The target is methylglyoxal synthase.

Target sequence: MNIALIAHDAKKELMVQFCIAYCGVLSRHSLCATGTTGKLVSEATGLEIQRFLGGSQGGDQQIAARIACNEVDLLLFFRDPLNPKPHEPNDMNLLRLCDMHNIPVATNIATAEVLIHGLERGDLDWRNILNPKD

Starting nanobody, numbered sequentially along the chain: QVQLVESGGALVQPGGSLRLSCAASGFTARISYTRWYRQAPGKEREWVAGIFKSSGFTSYEDSVKGRFTISRDDARNTVYLQMNSLKPEDTAVYYCAKLDIISDDEAYNYWGQGTQVTVSS

Structure prediction before any mutation:
């Protein structure tokens, strides 16, 4: 499955801690990430990650295009609820696009833990029924 | 500009202990990941341990868990690797690396020049 990783600056270390904890599950899938989130996760875990641009350089648009083409199966988007920076990826458009393709989304670590366990058990296979690929 | 200087490498007997230091000079990023790698002769460089600046979260390669401890001293801008119960297979050049995250668009990865650890009788 294709998993997209996005984290606002305040949540980048938490995203990496999650990826370290679930590295064994994540290594079985294709990973992509925006900006320096991808760089930090790759350096801390050794996971192979396709890195897109940062938020001020259009990285959220790159991920949005993948979501619109139904190329993303799971979105992990750890956002700062209080003080997001102006250049950081915008969640509203990405969440709307995920809903159009029934893509599971976690915006916090508690939800991500539920979804990663579901991914490991095959619980996400139902999206192939709702969104058949070819 | 950030420079990293490793120190503390030495020749030690099996079962001994060493503490490596990685002193950083220059700018200190708010989001930073410092880690140790090692490279034995004829082998690929392998990750050993890492520590995050903000949270203090640490992680270790399985073969060093329980024997090595990574820690930091913010006042001295220094990261340490305490190595206990050393084995001959721990013999390597140990490198410190620091990844500083400035923003979602800008990060810098710095490397030290390495310090030699030799474990033999």
């Amino acid at each position: 499955m294709n998993i997209a990783l996005i984290a606002h600056d305040a949540k980048k270390e938490l995203m990496v801690q999650f990826c370290i904890a679930y590295c064994g599950v994540l290594s079985r899938h294709s990973l992509c990430a925006t900006g320096t989130t991808g760089k930090l996760v790759s350096e801390a875990t050794g996971l192979e990650i396709q890195r897109f641009l940062g938020g001020s350089q259009g990285g959220d648009q790159q991920i949005a295009a993948r979501i619109a083409c139904n190329e993303v199966d799971l979105l992990l988007f750890f956002r700062d609820p209080l003080n997001p920076k102006p250049h950081e990826p915008n969640d509203m458009n990405l969440l709307r696009l995920c809903d159009m393709h029934n893509i599971p989304v976690a915006t916090n670590i508690a939800t991500a833990e539920v979804l990663i366990h579901g991914l490991e058990r095959g619980d996400l296979d139902w999206r192939n029924i709702l969104n058949p690929k070819d | 500009q950030v420079q990293l200087v490793e120190s503390g490498g030495a020749l030690v007997q099996p079962g001994g202990s060493l503490r490596l230091s990685c002193a950083a000079s220059g700018f200190t990023a708010r989001i930073s990941y410092t880690r140790w790698y090692r490279q034995a002769p004829g082998k690929e460089r392998e990750w050993v341990a890492g520590i995050f600046k903000s949270s203090g979260f640490t992680s270790y390669e399985d073969s060093v868990k329980g024997r090595f401890t990574i820690s930091r001293d913010d006042a001295r801008n220094t990261v340490y690797l305490q190595m206990n119960s050393l084995k001959p297979e721990d013999t390597a050049v140990y490198y410190c690396a620091k990844l500083d995250i400035i923003s979602d668009d800008e990060a810098y990865n710095y490397w030290g020049q390495g310090t030699q650890v030799t474990v033999s009788s």

All structures and effects on binding are computational judgments drawn from predicted complexes, not measurements.

## Design 1: D104E

D104E, in the binder's CDR3, is predicted to bind worse than the starting design, which remains the baseline. The aspartate forms a salt bridge with target K12 and hydrogen bonds with the backbone of target T36 and G55, despite lying near the like charge of target D9. The glutamate variant cannot be placed reliably. Since the charge is conserved, the extra length is the likely problem.

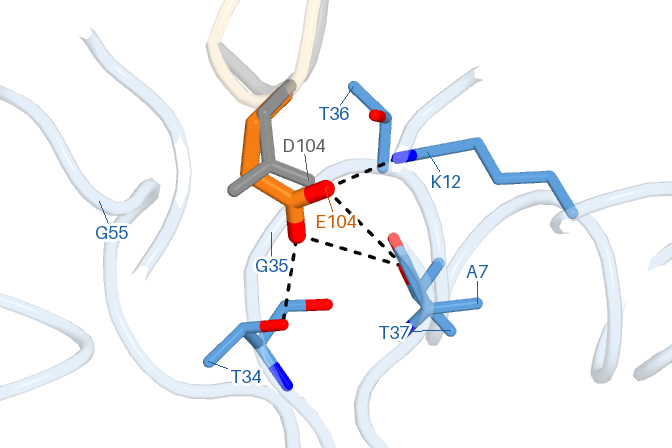
D104E among target K12, T36 and G55, with the old side chain in gray, the new one in orange and target residues in blue. These views use one predicted model apiece and draw its polar contacts as dashes; a bond that most other predictions lack is treated as absent in the text.

## Design 2: L99W

The predicted effect of L99W is negative, and the change is dropped. In the baseline, this CDR3 leucine rests against K39, L40 and E43 on a target helix. Tryptophan may be too bulky for that space, although the variant's position is too uncertain to show a specific clash.

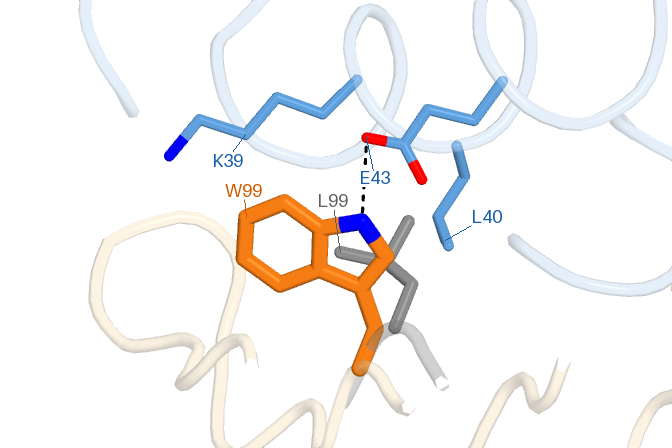
L99W beside target K39, L40 and E43.

## Design 3: D104H

With D104H, the nanobody is predicted to bind far worse, so D104 stays. No dependable binding arrangement emerges. Histidine is larger than aspartate and mostly neutral, so it probably gives up the salt bridge to target K12 while fitting poorly against the target backbone. That would explain why it fares worse than glutamate, which keeps the charge.

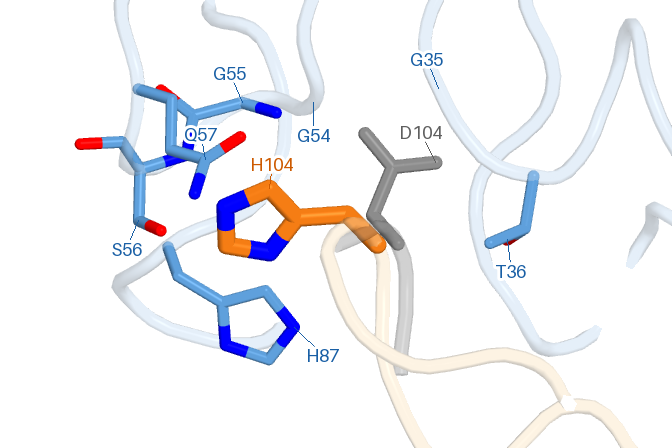
D104H laid onto the baseline pose, near target T36, G54 and G55.

## Design 4: D105F

D105F has a negative predicted effect and is not kept. This CDR3 aspartate lies along G54, S56 and Q57 in a target loop, hydrogen bonding to S56 and the backbone of G54. Phenylalanine has no polar side-chain atoms to offer such partners. That is a plausible cause, but the new complex is too uncertain for its contacts to be read.

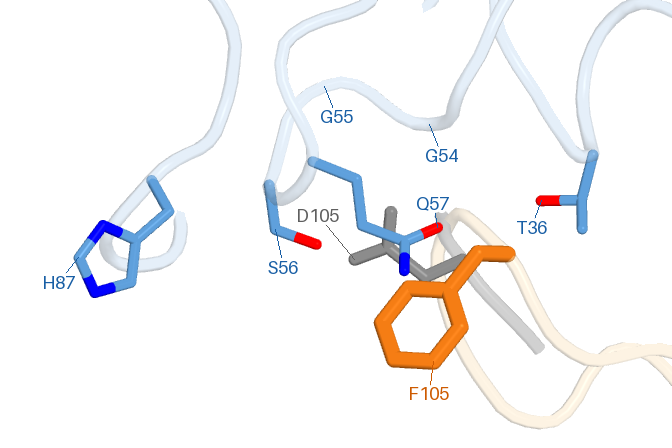
D105F at the target loop from G54 to Q57.

## Design 5: S54L/N109D

S54L/N109D is predicted to bind better and becomes the baseline. In CDR2, L54 keeps the backbone hydrogen bond that serine makes to target E13 and adds packing against that residue. In CDR3, N109 only grazes target E43, and D109 brings a like charge close to it. The added packing looks the likelier source of the gain, but neither change is tested alone, so neither can take the credit.

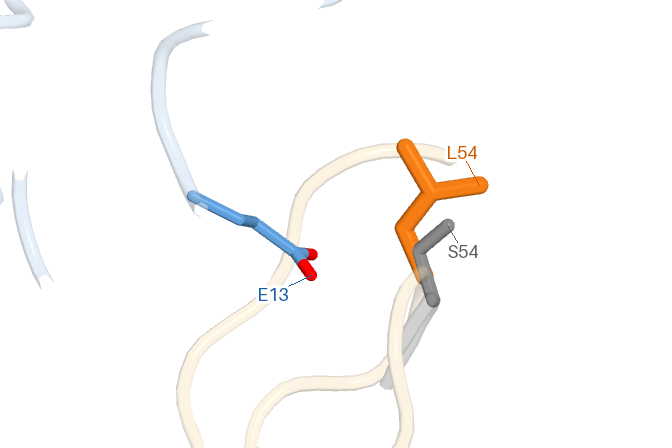
S54L next to target E13.

## Design 6: I101L

For I101L, in CDR3, the predicted effect is negative, and isoleucine is retained. Both side chains contact target K12, T36 and L40, but the variant loses the backbone hydrogen bond from binder S103 to target T36. Isoleucine branches closer to the backbone than leucine does, and that shape may help hold CDR3 where the bond can form.

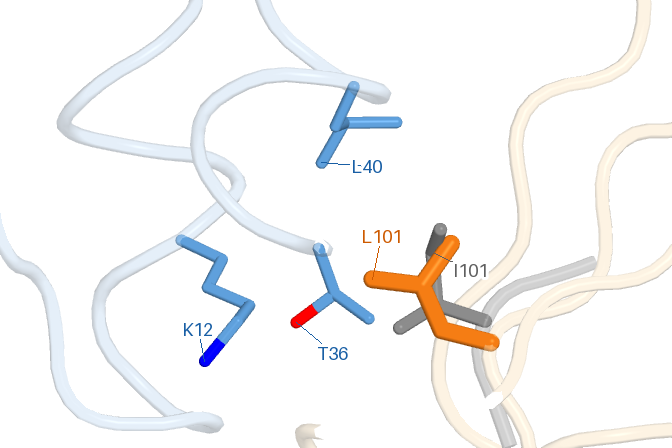
I101L among target K12, T36 and L40.

## Design 7: R35K

R35K leaves predicted binding about the same, and the baseline stands. Lysine preserves the salt bridge that this CDR1 arginine makes with target E43, as might be expected of another long, positive side chain. Binder D109 also gains a salt bridge with target K39, without any evident net benefit.

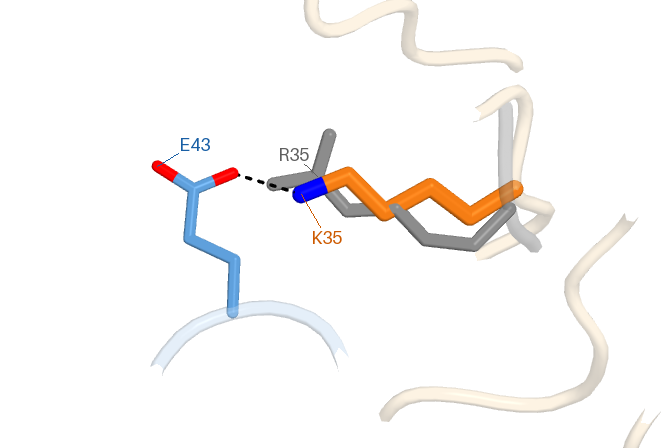
R35K beside target E43.

## Design 8: R35Q

The predicted effect of R35Q is neutral, so it is not adopted. Glutamine loses the salt bridge and only brushes target E43, while binder D109 again pairs with target K39. Either the bridge from position 35 contributes little or the new pairing compensates for it. Lysine allows both without improving on the baseline, which hints that neither is decisive.

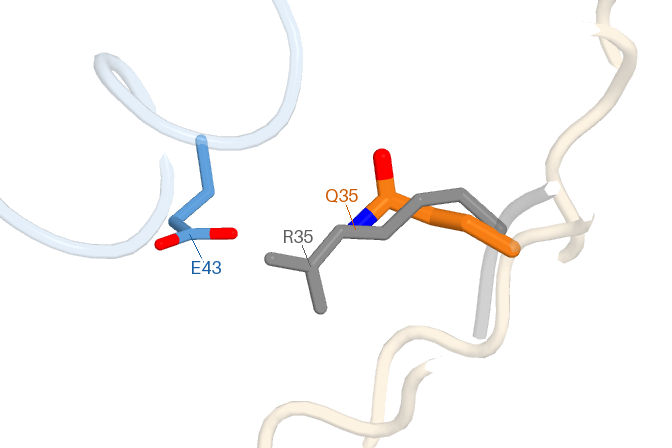
R35Q with target E43.

## Design 9: R35E

R35E is predicted to bind worse and is set aside. The glutamate sits against target E43, replacing an attractive pair with neighboring negative charges. The bridge between binder D109 and target K39 appears here too, but does not rescue the design. Taken together, the variants suggest that position 35 can do without a positive charge but is hurt by a negative one.

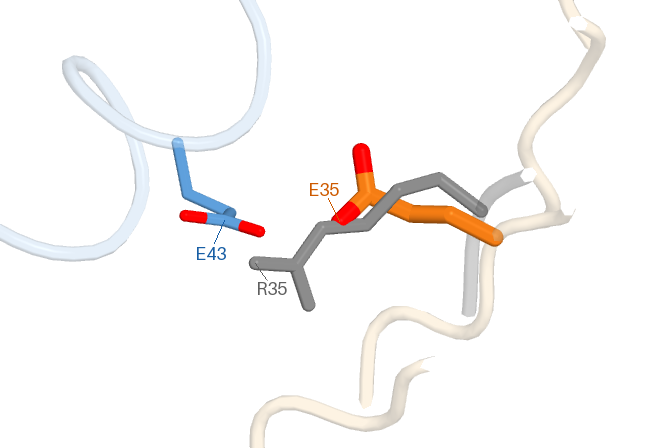
R35E alongside target E43.

## Design 10: D104Y/D105Y

D104Y/D105Y has a strongly negative predicted effect, and both aspartates stay. In the baseline, D104 pairs with target K12 and bonds to the backbone of target T36 and G55, while D105 hydrogen bonds to target S56. The variant has no trustworthy placement. Large, uncharged rings probably suit this polar site poorly, in line with the earlier single changes, though the loss cannot be divided between the positions.

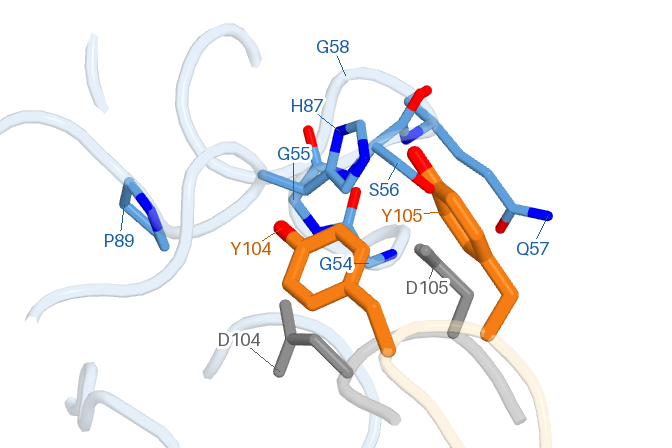
D104Y/D105Y laid onto the baseline pose, near target G54 to G58, H87 and P89.

## Design 11: L54Y/F57M

The CDR2 combination L54Y/F57M is predicted to bind worse, leaving the baseline unchanged. Y54 keeps the backbone hydrogen bond to target E13 but loses the leucine's packing there. M57 touches target Q17 and I20, whereas F57 in this baseline contacts Q17. Lost packing at position 54 would fit design 5, but removing the aromatic ring at position 57 could also be responsible.

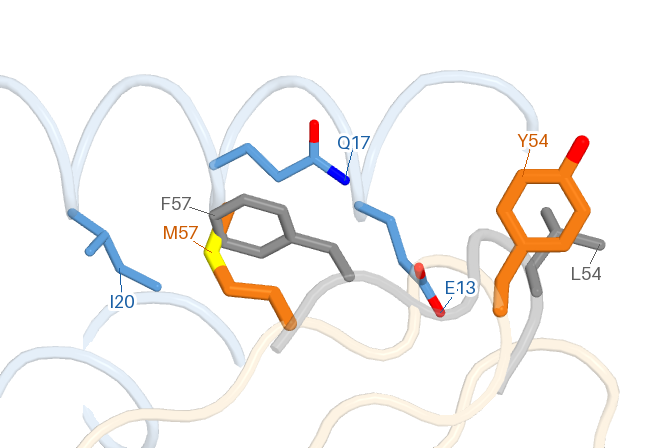
L54Y/F57M beside target E13, Q17 and I20.

## Design 12: I31K

Predicted binding is far worse with I31K, which is discarded. The CDR1 isoleucine lies against target D9. A lysine might seem a natural partner for that aspartate, yet the variant cannot be positioned with confidence. The site may need a compact nonpolar side chain, or nearby target K12 and K85 may repel the added charge.

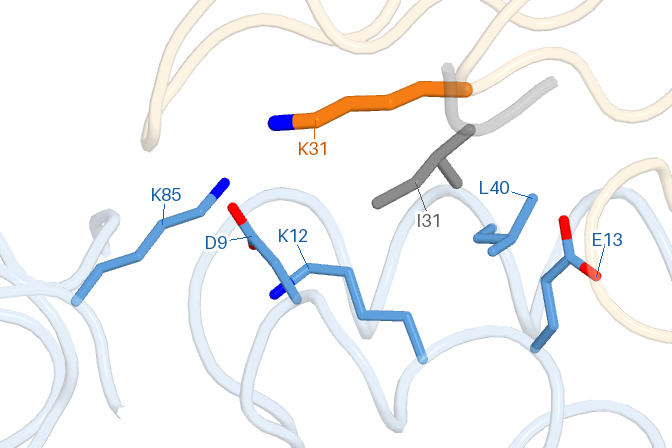
I31K laid onto the baseline pose, among target D9, K12, E13 and K85.

## Design 13: L99V

L99V makes little difference to predicted binding, and leucine is kept. The shorter valine still meets target K39 but no longer rests against target L40 and E43, while binder D109 gains its salt bridge to K39. Set beside L99W, this suggests that position 99 tolerates a smaller side chain more readily than a much larger one, perhaps helped by the new bridge.

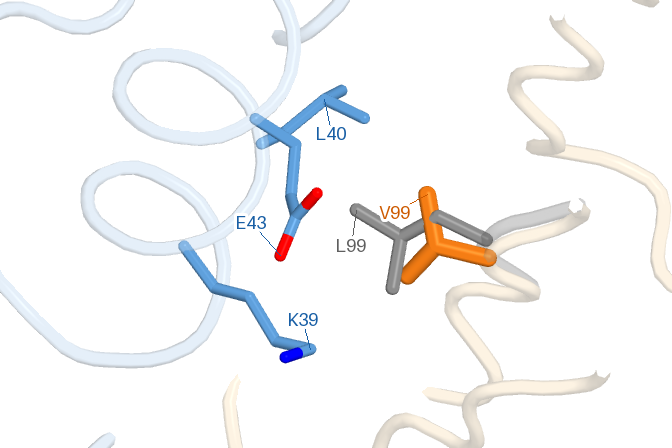
L99V near target K39, L40 and E43.

## Design 14: F52N/S59T

F52N/S59T, in CDR2, is predicted to bind far worse and is not carried forward. F52 covers E13, V16 and I20 on a target helix, whereas S59 has only glancing contact with target I20. The variant's contacts cannot be assigned reliably. Placing a small polar residue over a largely nonpolar patch is the more plausible cause, although S59T is not tested separately.

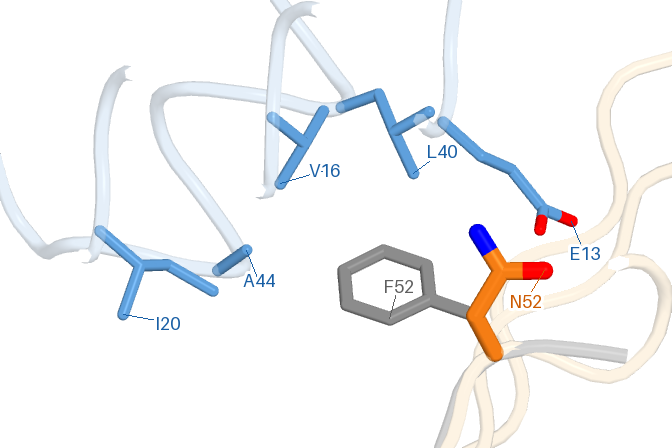
F52N laid onto the baseline pose, near target E13, V16 and I20.

## Design 15: Y33N

The predicted effect of Y33N is negative, so tyrosine remains. Its ring extends from CDR1 across target L40, E43 and A44, while asparagine scarcely reaches L40 and A44. This helical surface appears to need a side chain with enough length and nonpolar area to cover it.

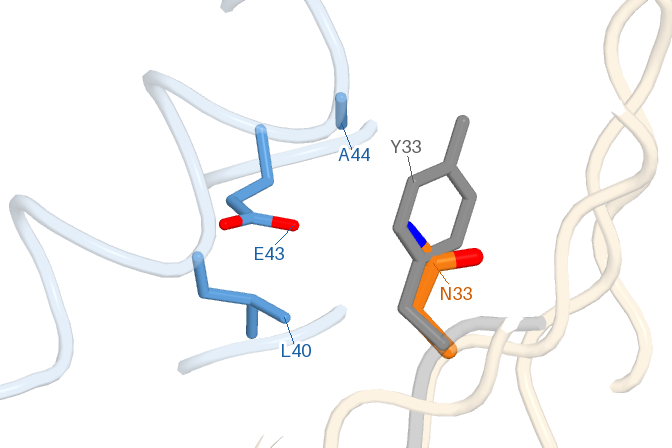
Y33N facing target L40, E43 and A44.

## Design 16: R30E

R30E has a positive predicted effect and joins the baseline. The CDR1 arginine sits close to target K85, another positive charge, and glutamate turns that encounter into a salt bridge. Elsewhere, binder D105 gains a hydrogen bond to the backbone of target Q57. Relief of repulsion, the new attraction and the adjustment in CDR3 may all contribute.

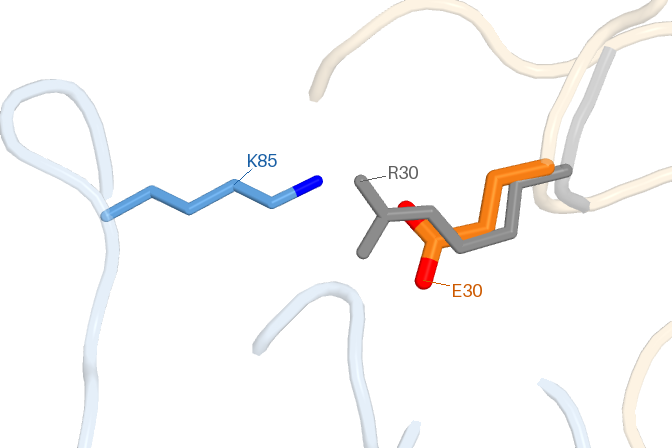
R30E beside target K85.

## Design 17: F52L

F52L is predicted to bind better and is adopted. Leucine contacts target E13 and V16, just as phenylalanine does in the current baseline, so the contacts do not explain the gain. A smaller aliphatic side chain may settle more easily against the helix. Together with design 14, this suggests that position 52 needs nonpolar character but not an aromatic ring.

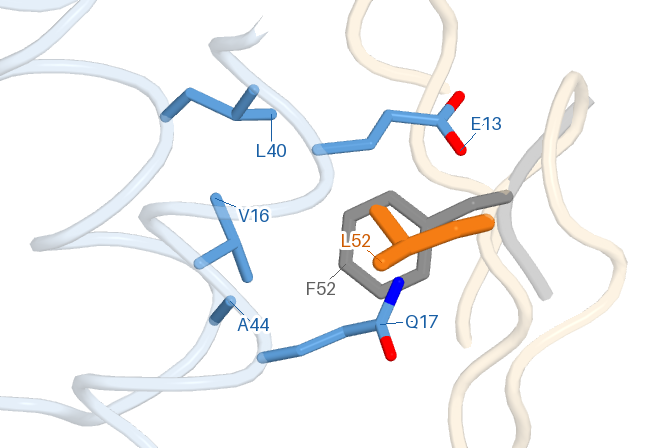
F52L among target E13, V16, Q17, L40 and A44.

## The resulting nanobody

The best design overall is design 17, which carries R30E/F52L/S54L/N109D. It is predicted to bind far better than the start, with moderate confidence in the modelled interface.

Final sequence: QVQLVESGGALVQPGGSLRLSCAASGFTAEISYTRWYRQAPGKEREWVAGILKLSGFTSYEDSVKGRFTISRDDARNTVYLQMNSLKPEDTAVYYCAKLDIISDDEAYDYWGQGTQVTVSS

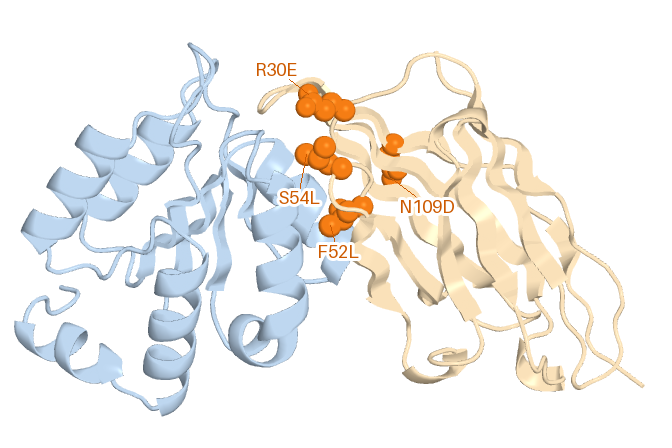
The whole final complex, with the target in pale blue, the binder in pale orange and the side chains of R30E/F52L/S54L/N109D as orange spheres.

## What the predictions favor

In CDR3, the predictions favor short acidic side chains at binder positions 104 and 105, facing target K12, T36 and the G54 to Q57 loop. Rings are best avoided at both, and even glutamate is disfavored at 104. Isoleucine is preferred to leucine at 101, while 99 accepts leucine or valine but not tryptophan.

Against the target helices, the favored binder residues are tyrosine at 33, covering target L40, E43 and A44, and leucine at 52, against target E13 and V16. Designs with asparagine at either position fare worse. Binder L54, F57 and D109 belong to the best design, but are tested only in paired changes. Beside target D9, binder position 31 favors isoleucine strongly over lysine.

Charge preferences are local. Glutamate is preferred to arginine at binder position 30, near target K85, although their salt bridge is not among the final model's contacts, so removing the repulsion may be what matters. Opposite target E43, binder position 35 accepts arginine, lysine or glutamine, and glutamate is the one to avoid.